# Tuning a nanobody against a FAM13A-like protein

This site asks a binder to satisfy two kinds of chemistry at once. Its helices mix aromatic rings with charged and polar groups that need partners, while the neighboring N-terminal tail offers greasy prolines and valines. The target is Protein FAM13A-like from Boreoeutheria, possibly a single domain of it, and the binder is a 112-residue nanobody.

Target sequence: MPPPVVSLADCALFFCPWKPRRARAAGAAAAGRRAGSRPGEPRLFGVSLQELQQRGLAENGVPTAVRGVVEYLARHGLTQEGLFRVNGNMKVVEHLRMQMENGVHLQLGAQGEEQVRAAASLLKLFLRLLPERVIPASLQPRFLQLLQDRSNGVQETSLRDLLKELPDSHYSLLKYLCGFLTQVAANHVYNRMDIHNLATIFGPNFFQ

Starting nanobody: EVQLVESGGGLVQAGGSLRLSCVASGITSGLDYMAWYRQPPGNERDWVATIFLVNTYYADSVKGRFTVSRDNAKNTLYLQMNSLEPEDTATYYCWDYFDDIWGQGTLVTVSS

Co-folded model of the target and the binder:
């Protein structure tokens, strides 16, 4: 039997439960300072997708750092209970982030719940720190309106058209991540993370 | 906008080997979610193999004989076909899972 195949319309389910109500918490977070920024130092976090591509730190629009983390999770994390829902240890996550920022090869070879959770948290952190989120603020109202109207299946064509308005690097990263998250959802009997659970977590990470 | 072009088909004797290629071009797109299908003469398309990130999957009829792989630097997906049998005769297609795009196909004929 072929593995489950999820259409681009099914990928839109990752945005369905996203609501602006996290804006109250985001407002408090927006008052926070940008930890770890240093002028002139090469960095992977807090750098735009376009700049990462220009610096040769992305392959086919997907940052190599993201690809490393996602490939690790695809090998070792798909059956991890609570993947993406249970946060990794903050010290482990920060250690991994610093390894990546310093150009050290990320040491994700050891298996274990803490390593998997930290890698999953690192991916979410990368998405949150983008100076322009995967779904740019300029397109966000159109995405939110489309998702509100999606109760009738007619909106798939409109979603495909809207996705084509994304910058190429944003589209490629979104496609890459949605494909991975579909693979996570296909393992929900083991990891307990269905499409709805993943959408709740990743909606805020894709939007501003 | 993404285009897929298969190549490497041809005539081969039973027991032989072929390597098919699928070159992707167009807007920036990875080969992370790709599949091979085949259409035997007079029949519907059948699933052959899938590559989802680092995981590969095969139809029972080709397990152990076929291997899917990719070279992201060349934007090329491969299907290595070994121990070919006459029932492997088909037009082989690559398929982009998310964009729902098919190549034009490459014909493989396995003579007995």
């Amino acid at each position: 039997m072929p593995p489950p195949v999820v259409s681009l319309a099914d990928c839109a389910l990752f945005f369905c439960p996203w609501k602006p109500r996290r804006a109250r918490a985001a407002g408090a977070a927006a008052a926070g300072r940008r930890a770890g920024s240093r002028p002139g130092e090469p960095r992977l976090f807090g750098v735009s997708l376009q700049e990462l591509q220009q610096r040769g730190l992305a392959e086919n629009g997907v940052p190599t750092a993201v690809r490393g983390v996602v490939e690790y999770l695809a090998r070792h994390g798909l059956t991890q209970e609570g993947l993406f829902r249970v946060n990794g240890n903050m010290k482990v996550v920060e250690h991994l982030r610093m390894q990546m920022e310093n150009g050290v090869h990320l040491q994700l070879g050891a298996q274990g719940e803490e390593q998997v959770r930290a890698a999953a948290s690192l991916l979410k952190l990368f998405l949150r720190l983008l100076p322009e989120r995967v779904i740019p603020a300029s397109l966000q109202p159109r995405f939110l309106q489309l998702l509100q109207d999606r109760s009738n299946g007619v909106q798939e064509t409109s979603l495909r058209d809207l996705l084509k308005e994304l910058p190429d690097s944003h589209y490629s990263l979104l496609k890459y991540l949605c494909g991975f998250l579909t693979q996570v959802a296909a393992n929900h009997v083991y990891n307990r993370m269905d499409i709805h659970n993943l959408a709740t977590i990743f909606g805020p990470n894709f939007f501003q | 906008e993404v285009q897929l072009v298969e190549s490497g088909g041809g005539l081969v004797q039973a027991g032989g080997s072929l390597r098919l290629s699928c070159v992707a071009s167009g807007i920036t797109s990875g080969l992370d979610y790709m599949a091979w299908y085949r259409q035997p003469p007079g029949n519907e398309r059948d699933w052959v193999a899938t590559i989802f990130l680092v995981n590969t999957y095969y139809a029972d009829s080709v397990k152990g004989r076929f291997t899917v792989s990719r070279d992201n630097a060349k934007n090329t997906l491969y299907l290595q076909m070994n121990s070919l049998e006459p029932e492997d005769t088909a037009t082989y297609y690559c398929w982009d899972y998310f964009d729902d795009i098919w190549g034009q196909g490459t014909l493989v004929t396995v003579s007995s």

Numbering runs sequentially along each chain, without an antibody scheme. All structures and outcomes here were computed from models of the interface, not measured. Each mutant was made from the current lead, initially the starting nanobody, and compared with it.

## 1. T28->V

In the binder's CDR1, T28 made a backbone hydrogen bond to target S172. With T28->V, the predicted strength of binding persisted, and the lead stayed. Valine only grazed target N60, and binder Y97 lost contacts with the tail, so the nonpolar swap offered no evident benefit.

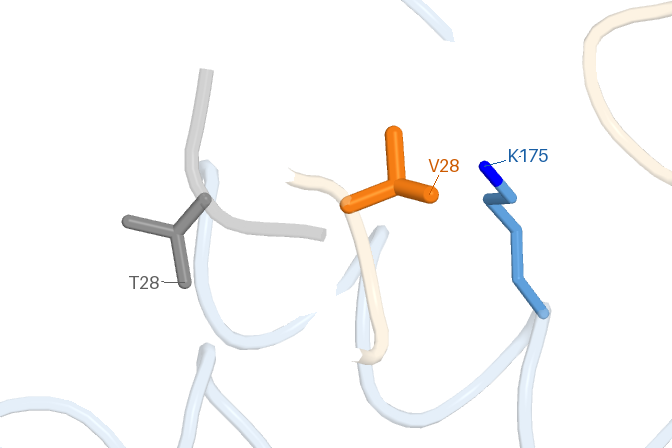
T28->V near target K175, with the old binder overlaid on the new pose (old side chain gray, new orange, target blue). Each close-up shows one of several predicted models, with close polar atoms joined by dashes; a bond that most other predictions lack is treated as absent in the text.

## 2. Y33->I

Binder Y33, also in CDR1, lay against target Y176 and G179 and hydrogen-bonded to the backbone of Y176 and F180. The Y33->I mutant was predicted to bind far worse. No reliable pose emerged. Isoleucine has neither ring nor hydroxyl, and either loss could have mattered.

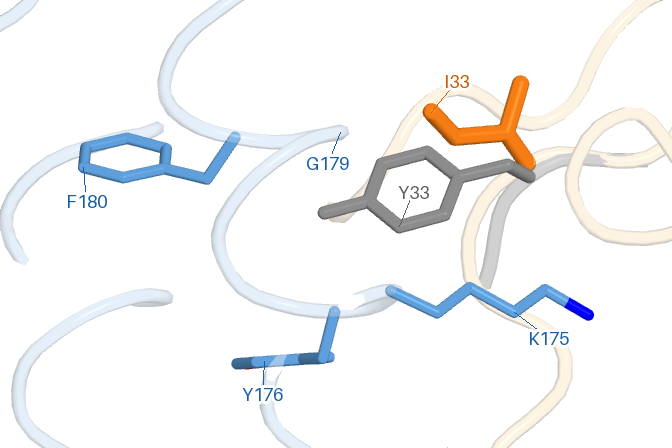
Y33->I overlaid on the earlier pose, beside target Y176, G179 and F180.

## 3. T28->N and F52->Y

This mutant altered T28, the partner of target S172, and CDR2's F52, which rested on target Q183. It was the weaker binder in the model. N28 made a backbone hydrogen bond to target N60, and Y52 added contact with F180. However, the pose shifted, breaking the binder's S29 hydrogen bond to target K175 and its D32 salt bridge to R67. Those losses may have outweighed the gains.

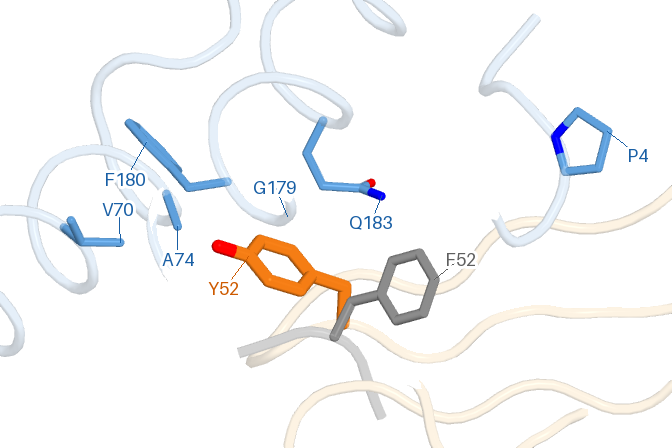
F52->Y near target G179, F180 and Q183.

## 4. T28->A and Y33->L

T28 bonded to target S172, and Y33 to the backbone of Y176 and F180. With both changes, the binder was expected to hold far less tightly. In a shifted pose, A28 had no stable partner and L33 touched only target G179. Losing the tyrosine's bonds was a plausible cause, though the changes were not separated.

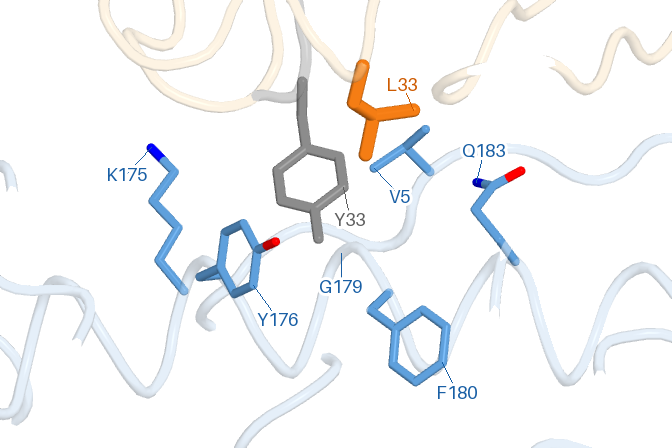
Y33->L near target Y176, G179 and F180.

## 5. T28->M and Y97->F

T28's backbone bond to target S172 was again involved, along with CDR3's Y97, which touched target V5 and V6 and hydrogen-bonded to the V6 backbone. As a result of these changes, predicted affinity increased, and this mutant became the lead.

M28 kept the S172 bond and reached target N60 and D168. F97 retained only the V5 contact. Methionine's longer reach may have added useful packing, and phenylalanine suits a greasy tail, but neither could be credited alone.

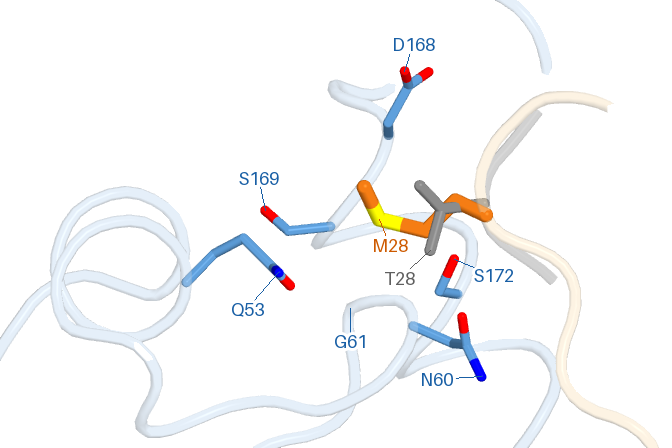
T28->M near target N60, D168 and S172.

## 6. D32->M and F52->W

Binder D32 formed a salt bridge with target R67 and touched Y176, while F52 lay against target V6, G179 and Q183. The changes left the modelled hold far looser. M32 kept only the Y176 contact. W52 reached target P4, T182 and Q183 and bonded to the G179 backbone, but binder M28 and S29 lost their hydrogen bonds. The missing charge, the added bulk or both may have unsettled CDR1.

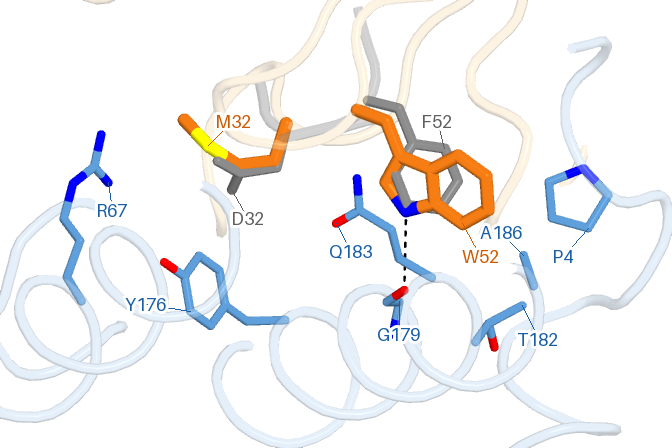
D32->M and F52->W near target R67, Y176, G179 and Q183.

## 7. Y33->E

In the current lead, Y33 touched target K175 as well as Y176 and G179, and retained its bonds to the target backbone. For Y33->E, predicted binding strength shrank sharply. The model found no dependable pose, suggesting that a nearby lysine was not enough to make an acid welcome.

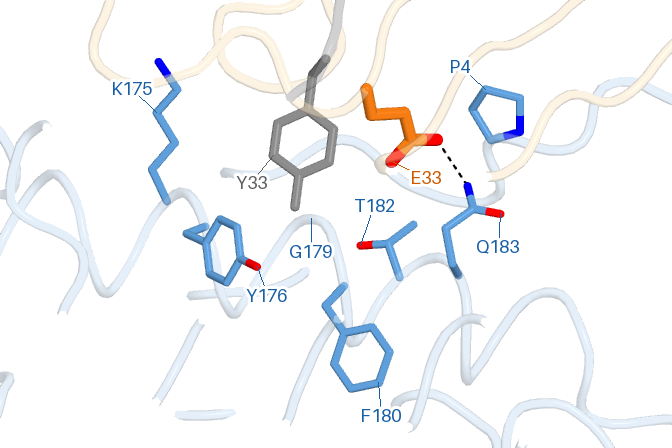
Y33->E near target K175, Y176 and F180.

## 8. Y33->D

A shorter acid replaced the same tyrosine, bonded to the backbone of target Y176 and F180. This mutant was predicted to bind far worse. D33 hardly reached target G179, and binder F98 lost contact with K175. Aspartate was probably too short to supply the ring's packing or the hydroxyl's bonds.

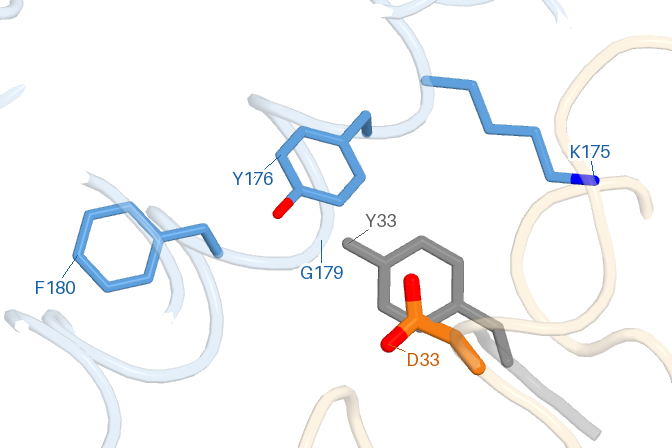
Y33->D near target Y176, G179 and F180.

## 9. Y33->L

Leucine now came alone, replacing the ring that lay on target K175, Y176 and G179. Against the current lead, this was by far the weaker predicted binder, and it had no trustworthy pose. Hydrophobic bulk was apparently insufficient, and this change alone could account for mutant 4's result.

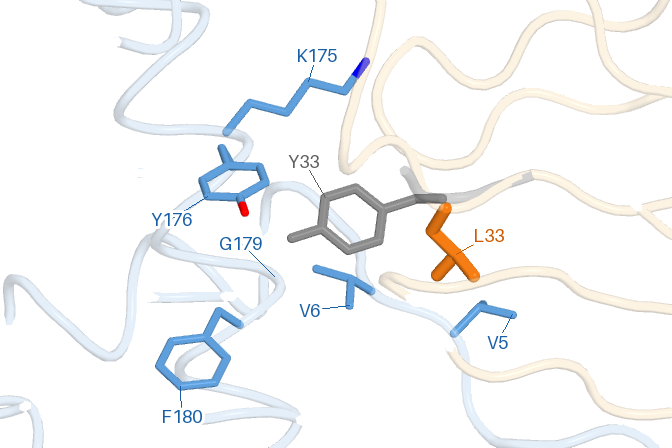
Y33->L overlaid on the earlier pose, beside target K175, Y176 and F180.

## 10. S29->N

CDR1's S29 hydrogen-bonded to target K175. With S29->N, the binder appeared in the model to bind more tightly, and it became the lead. N29 nestled against target Y171 and K175 and hydrogen-bonded to S172. The larger amide likely added packing while still satisfying a polar neighborhood. Elsewhere, binder Y33 and F97 gained contact with target V6.

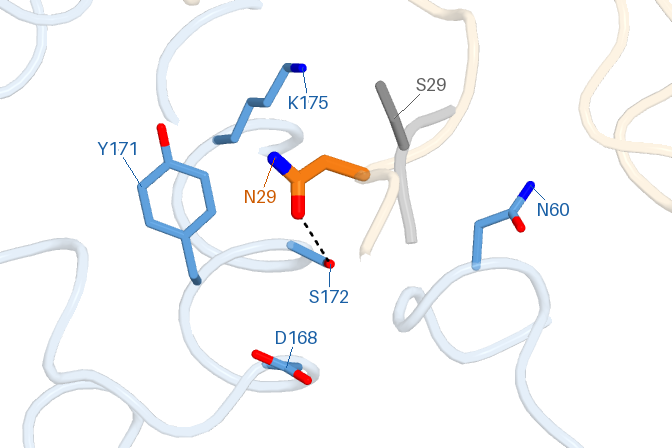
S29->N near target Y171, S172 and K175.

## 11. I27->E

CDR1's I27 rested against target D168. As a result of I27->E, computed affinity decreased steeply. Glutamate found no lasting contact. Placing one acid near another may have caused repulsion, besides removing isoleucine's packing.

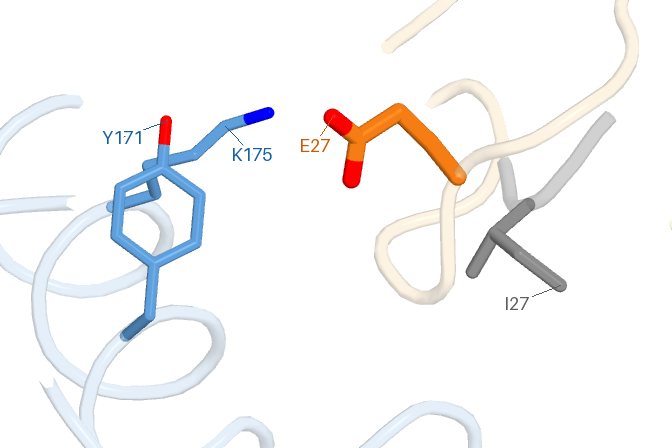
I27->E near target Y171 and K175, with the old binder overlaid on the new pose.

## 12. Y33->W

Y33 now touched target V6, K175, Y176 and G179 while bonding to the helix backbone. Y33->W left the predicted hold far looser, with no reliable pose. Tryptophan is aromatic and can donate a hydrogen bond, but its larger shape probably could not reproduce tyrosine's geometry.

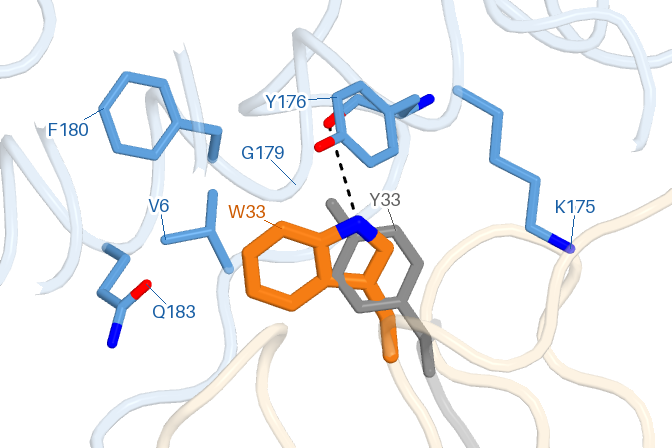
Y33->W near target V6, Y176 and F180.

## 13. F52->L and L53->A

In CDR2, F52 contacted target V6 and Q183, and L53 covered Y176 and F180. For this double mutant, predicted binding strength fell heavily. The model could not place it with confidence. Both side chains had shrunk, presumably removing hydrophobic coverage, though their shares of the loss were unknown.

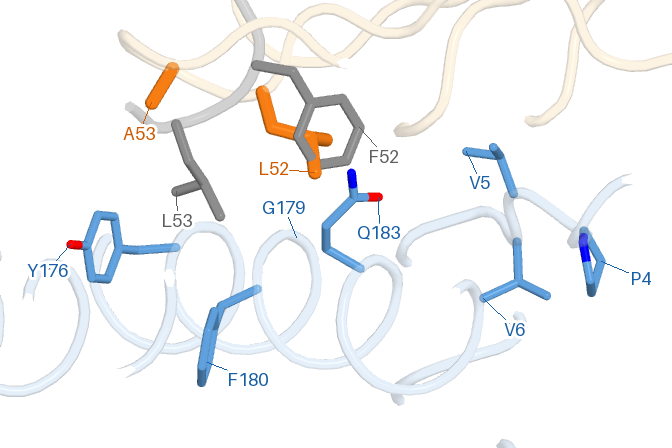
F52->L and L53->A near target V6, Y176, F180 and Q183.

## 14. Y33->F

This change removed only the hydroxyl from the tyrosine bonded to the backbone of target Y176 and F180. The mutant was predicted to bind far worse and lacked a dependable pose. Since the ring remained, the result pointed to the hydroxyl. Every replacement tried here suggested a need for that group at tyrosine's exact reach.

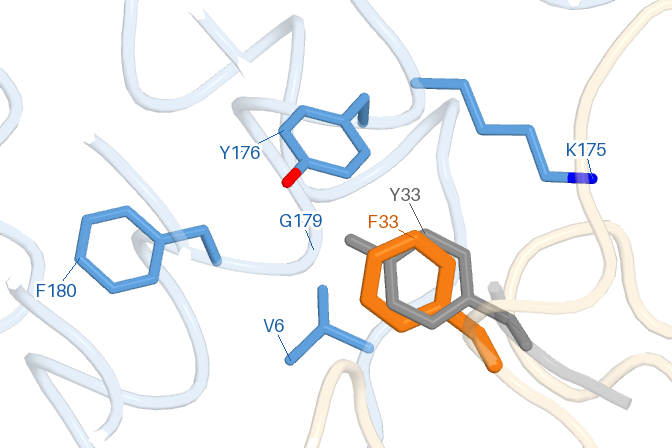
Y33->F near target Y176, G179 and F180.

## 15. G30->T and D32->Q

CDR1's G30 only brushed target N60 and K175, while D32 paired with R67 and touched Y176. The mutant was predicted to be about as strong as the current lead, which stayed. T30 grazed target N60 and V62, and Q32 kept the Y176 contact without the salt bridge. That bridge therefore seemed dispensable, at least alongside T30.

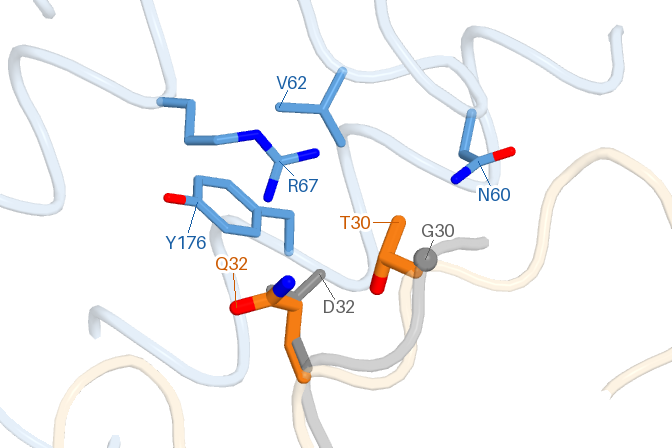
G30->T and D32->Q near target N60, V62, R67 and Y176.

## 16. M28->A and D32->P

M28 by now only skimmed target N60 and S172, and D32 still contacted R67 and Y176. With these changes, the binder was expected to bind far less tightly. It adopted a different pose, with P32 on target G179 and no stable partner for A28. Proline's rigid backbone may have distorted CDR1, although the alanine could also have contributed.

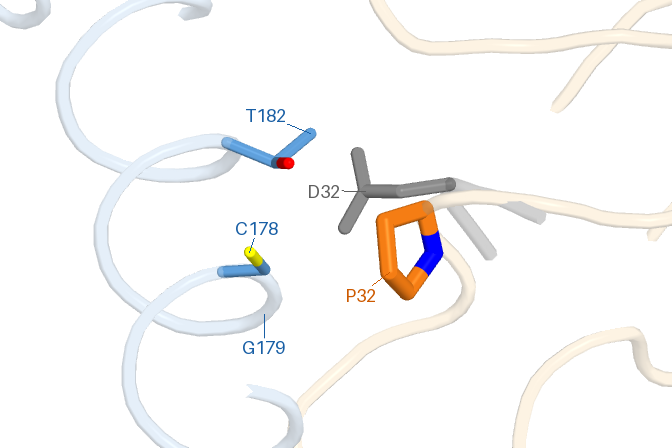
D32->P near target C178, G179 and T182, with the old binder overlaid on the new pose.

## 17. Y57->G

CDR2's Y57 lay against target P3. As a result of Y57->G, predicted affinity decreased greatly. Glycine made no consistent contact. Aromatic rings stack well on proline, so lost packing was a likely cause, perhaps compounded by a more flexible backbone.

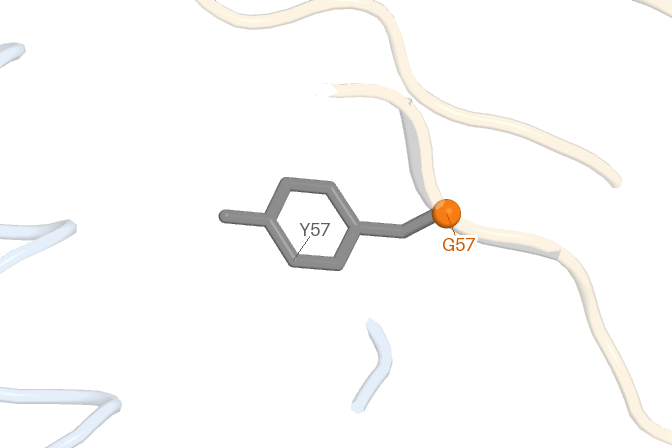
Y57->G, with the old binder overlaid on the new pose and no target residue close enough to draw.

## 18. G30->N

Binder G30 had only faint contact with target N60 and K175. G30->N left the modelled hold tighter, making this mutant the lead. N30 hydrogen-bonded to the backbone of target E59 and N60, and to R67 and S172, while also packing on R67. Binder M28 gained contact with target Q53. An amide both donates and accepts hydrogen bonds, which likely let it join a polar network that threonine had not engaged in mutant 15.

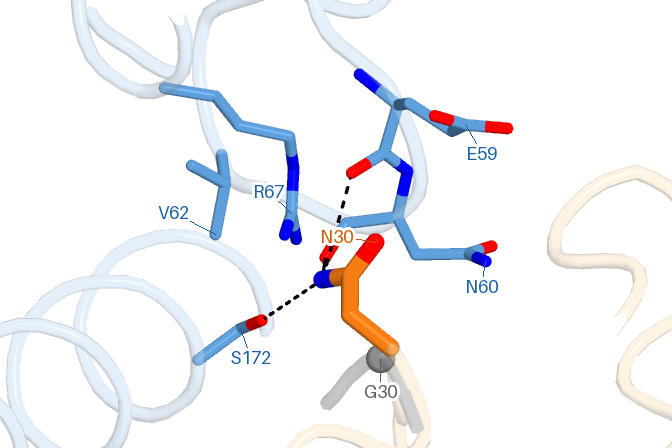
G30->N near target E59, N60, R67 and S172.

## The resulting design

Mutant 18 was the best overall, carrying T28->M, S29->N, G30->N and Y97->F. It was predicted to bind far better than the starting nanobody, with a confidently modelled interface.

Final nanobody: EVQLVESGGGLVQAGGSLRLSCVASGIMNNLDYMAWYRQPPGNERDWVATIFLVNTYYADSVKGRFTVSRDNAKNTLYLQMNSLEPEDTATYYCWDFFDDIWGQGTLVTVSS

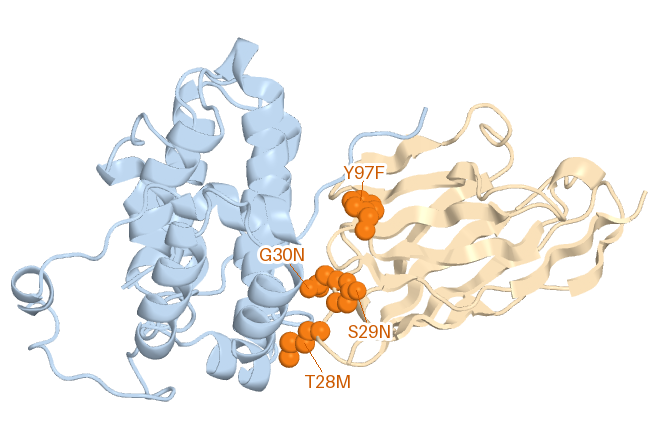
The final complex, with the target pale blue, the binder pale orange and the changed side chains as orange spheres.

## What this target wants

The predictions favored tyrosine at binder position 33, with its ring on the target helix and its hydroxyl reaching the backbone of Y176 and F180. They also favored asparagines at 29 and 30, facing the polar patch around target N60, R67 and S172. Methionine at 28 and phenylalanine at 97 were supported only as a pair.

Bulky binder residues supplied the packing: F52 and L53 toward target Q183, Y176 and F180, and Y57 on P3. Binder W47 on the tail, F98 near target L8 and C11, and the D96 and D99 salt bridges to K175 also carried the modelled interface, but were never varied.

The predictions disfavored every replacement tried for Y33, glutamate at 27 near target D168, glycine at 57, and shrinking 52 and 53 together. Position 32 tolerated glutamine alongside T30, whereas double mutants with methionine or proline there, or a larger ring at 52, scored as weaker predicted binders.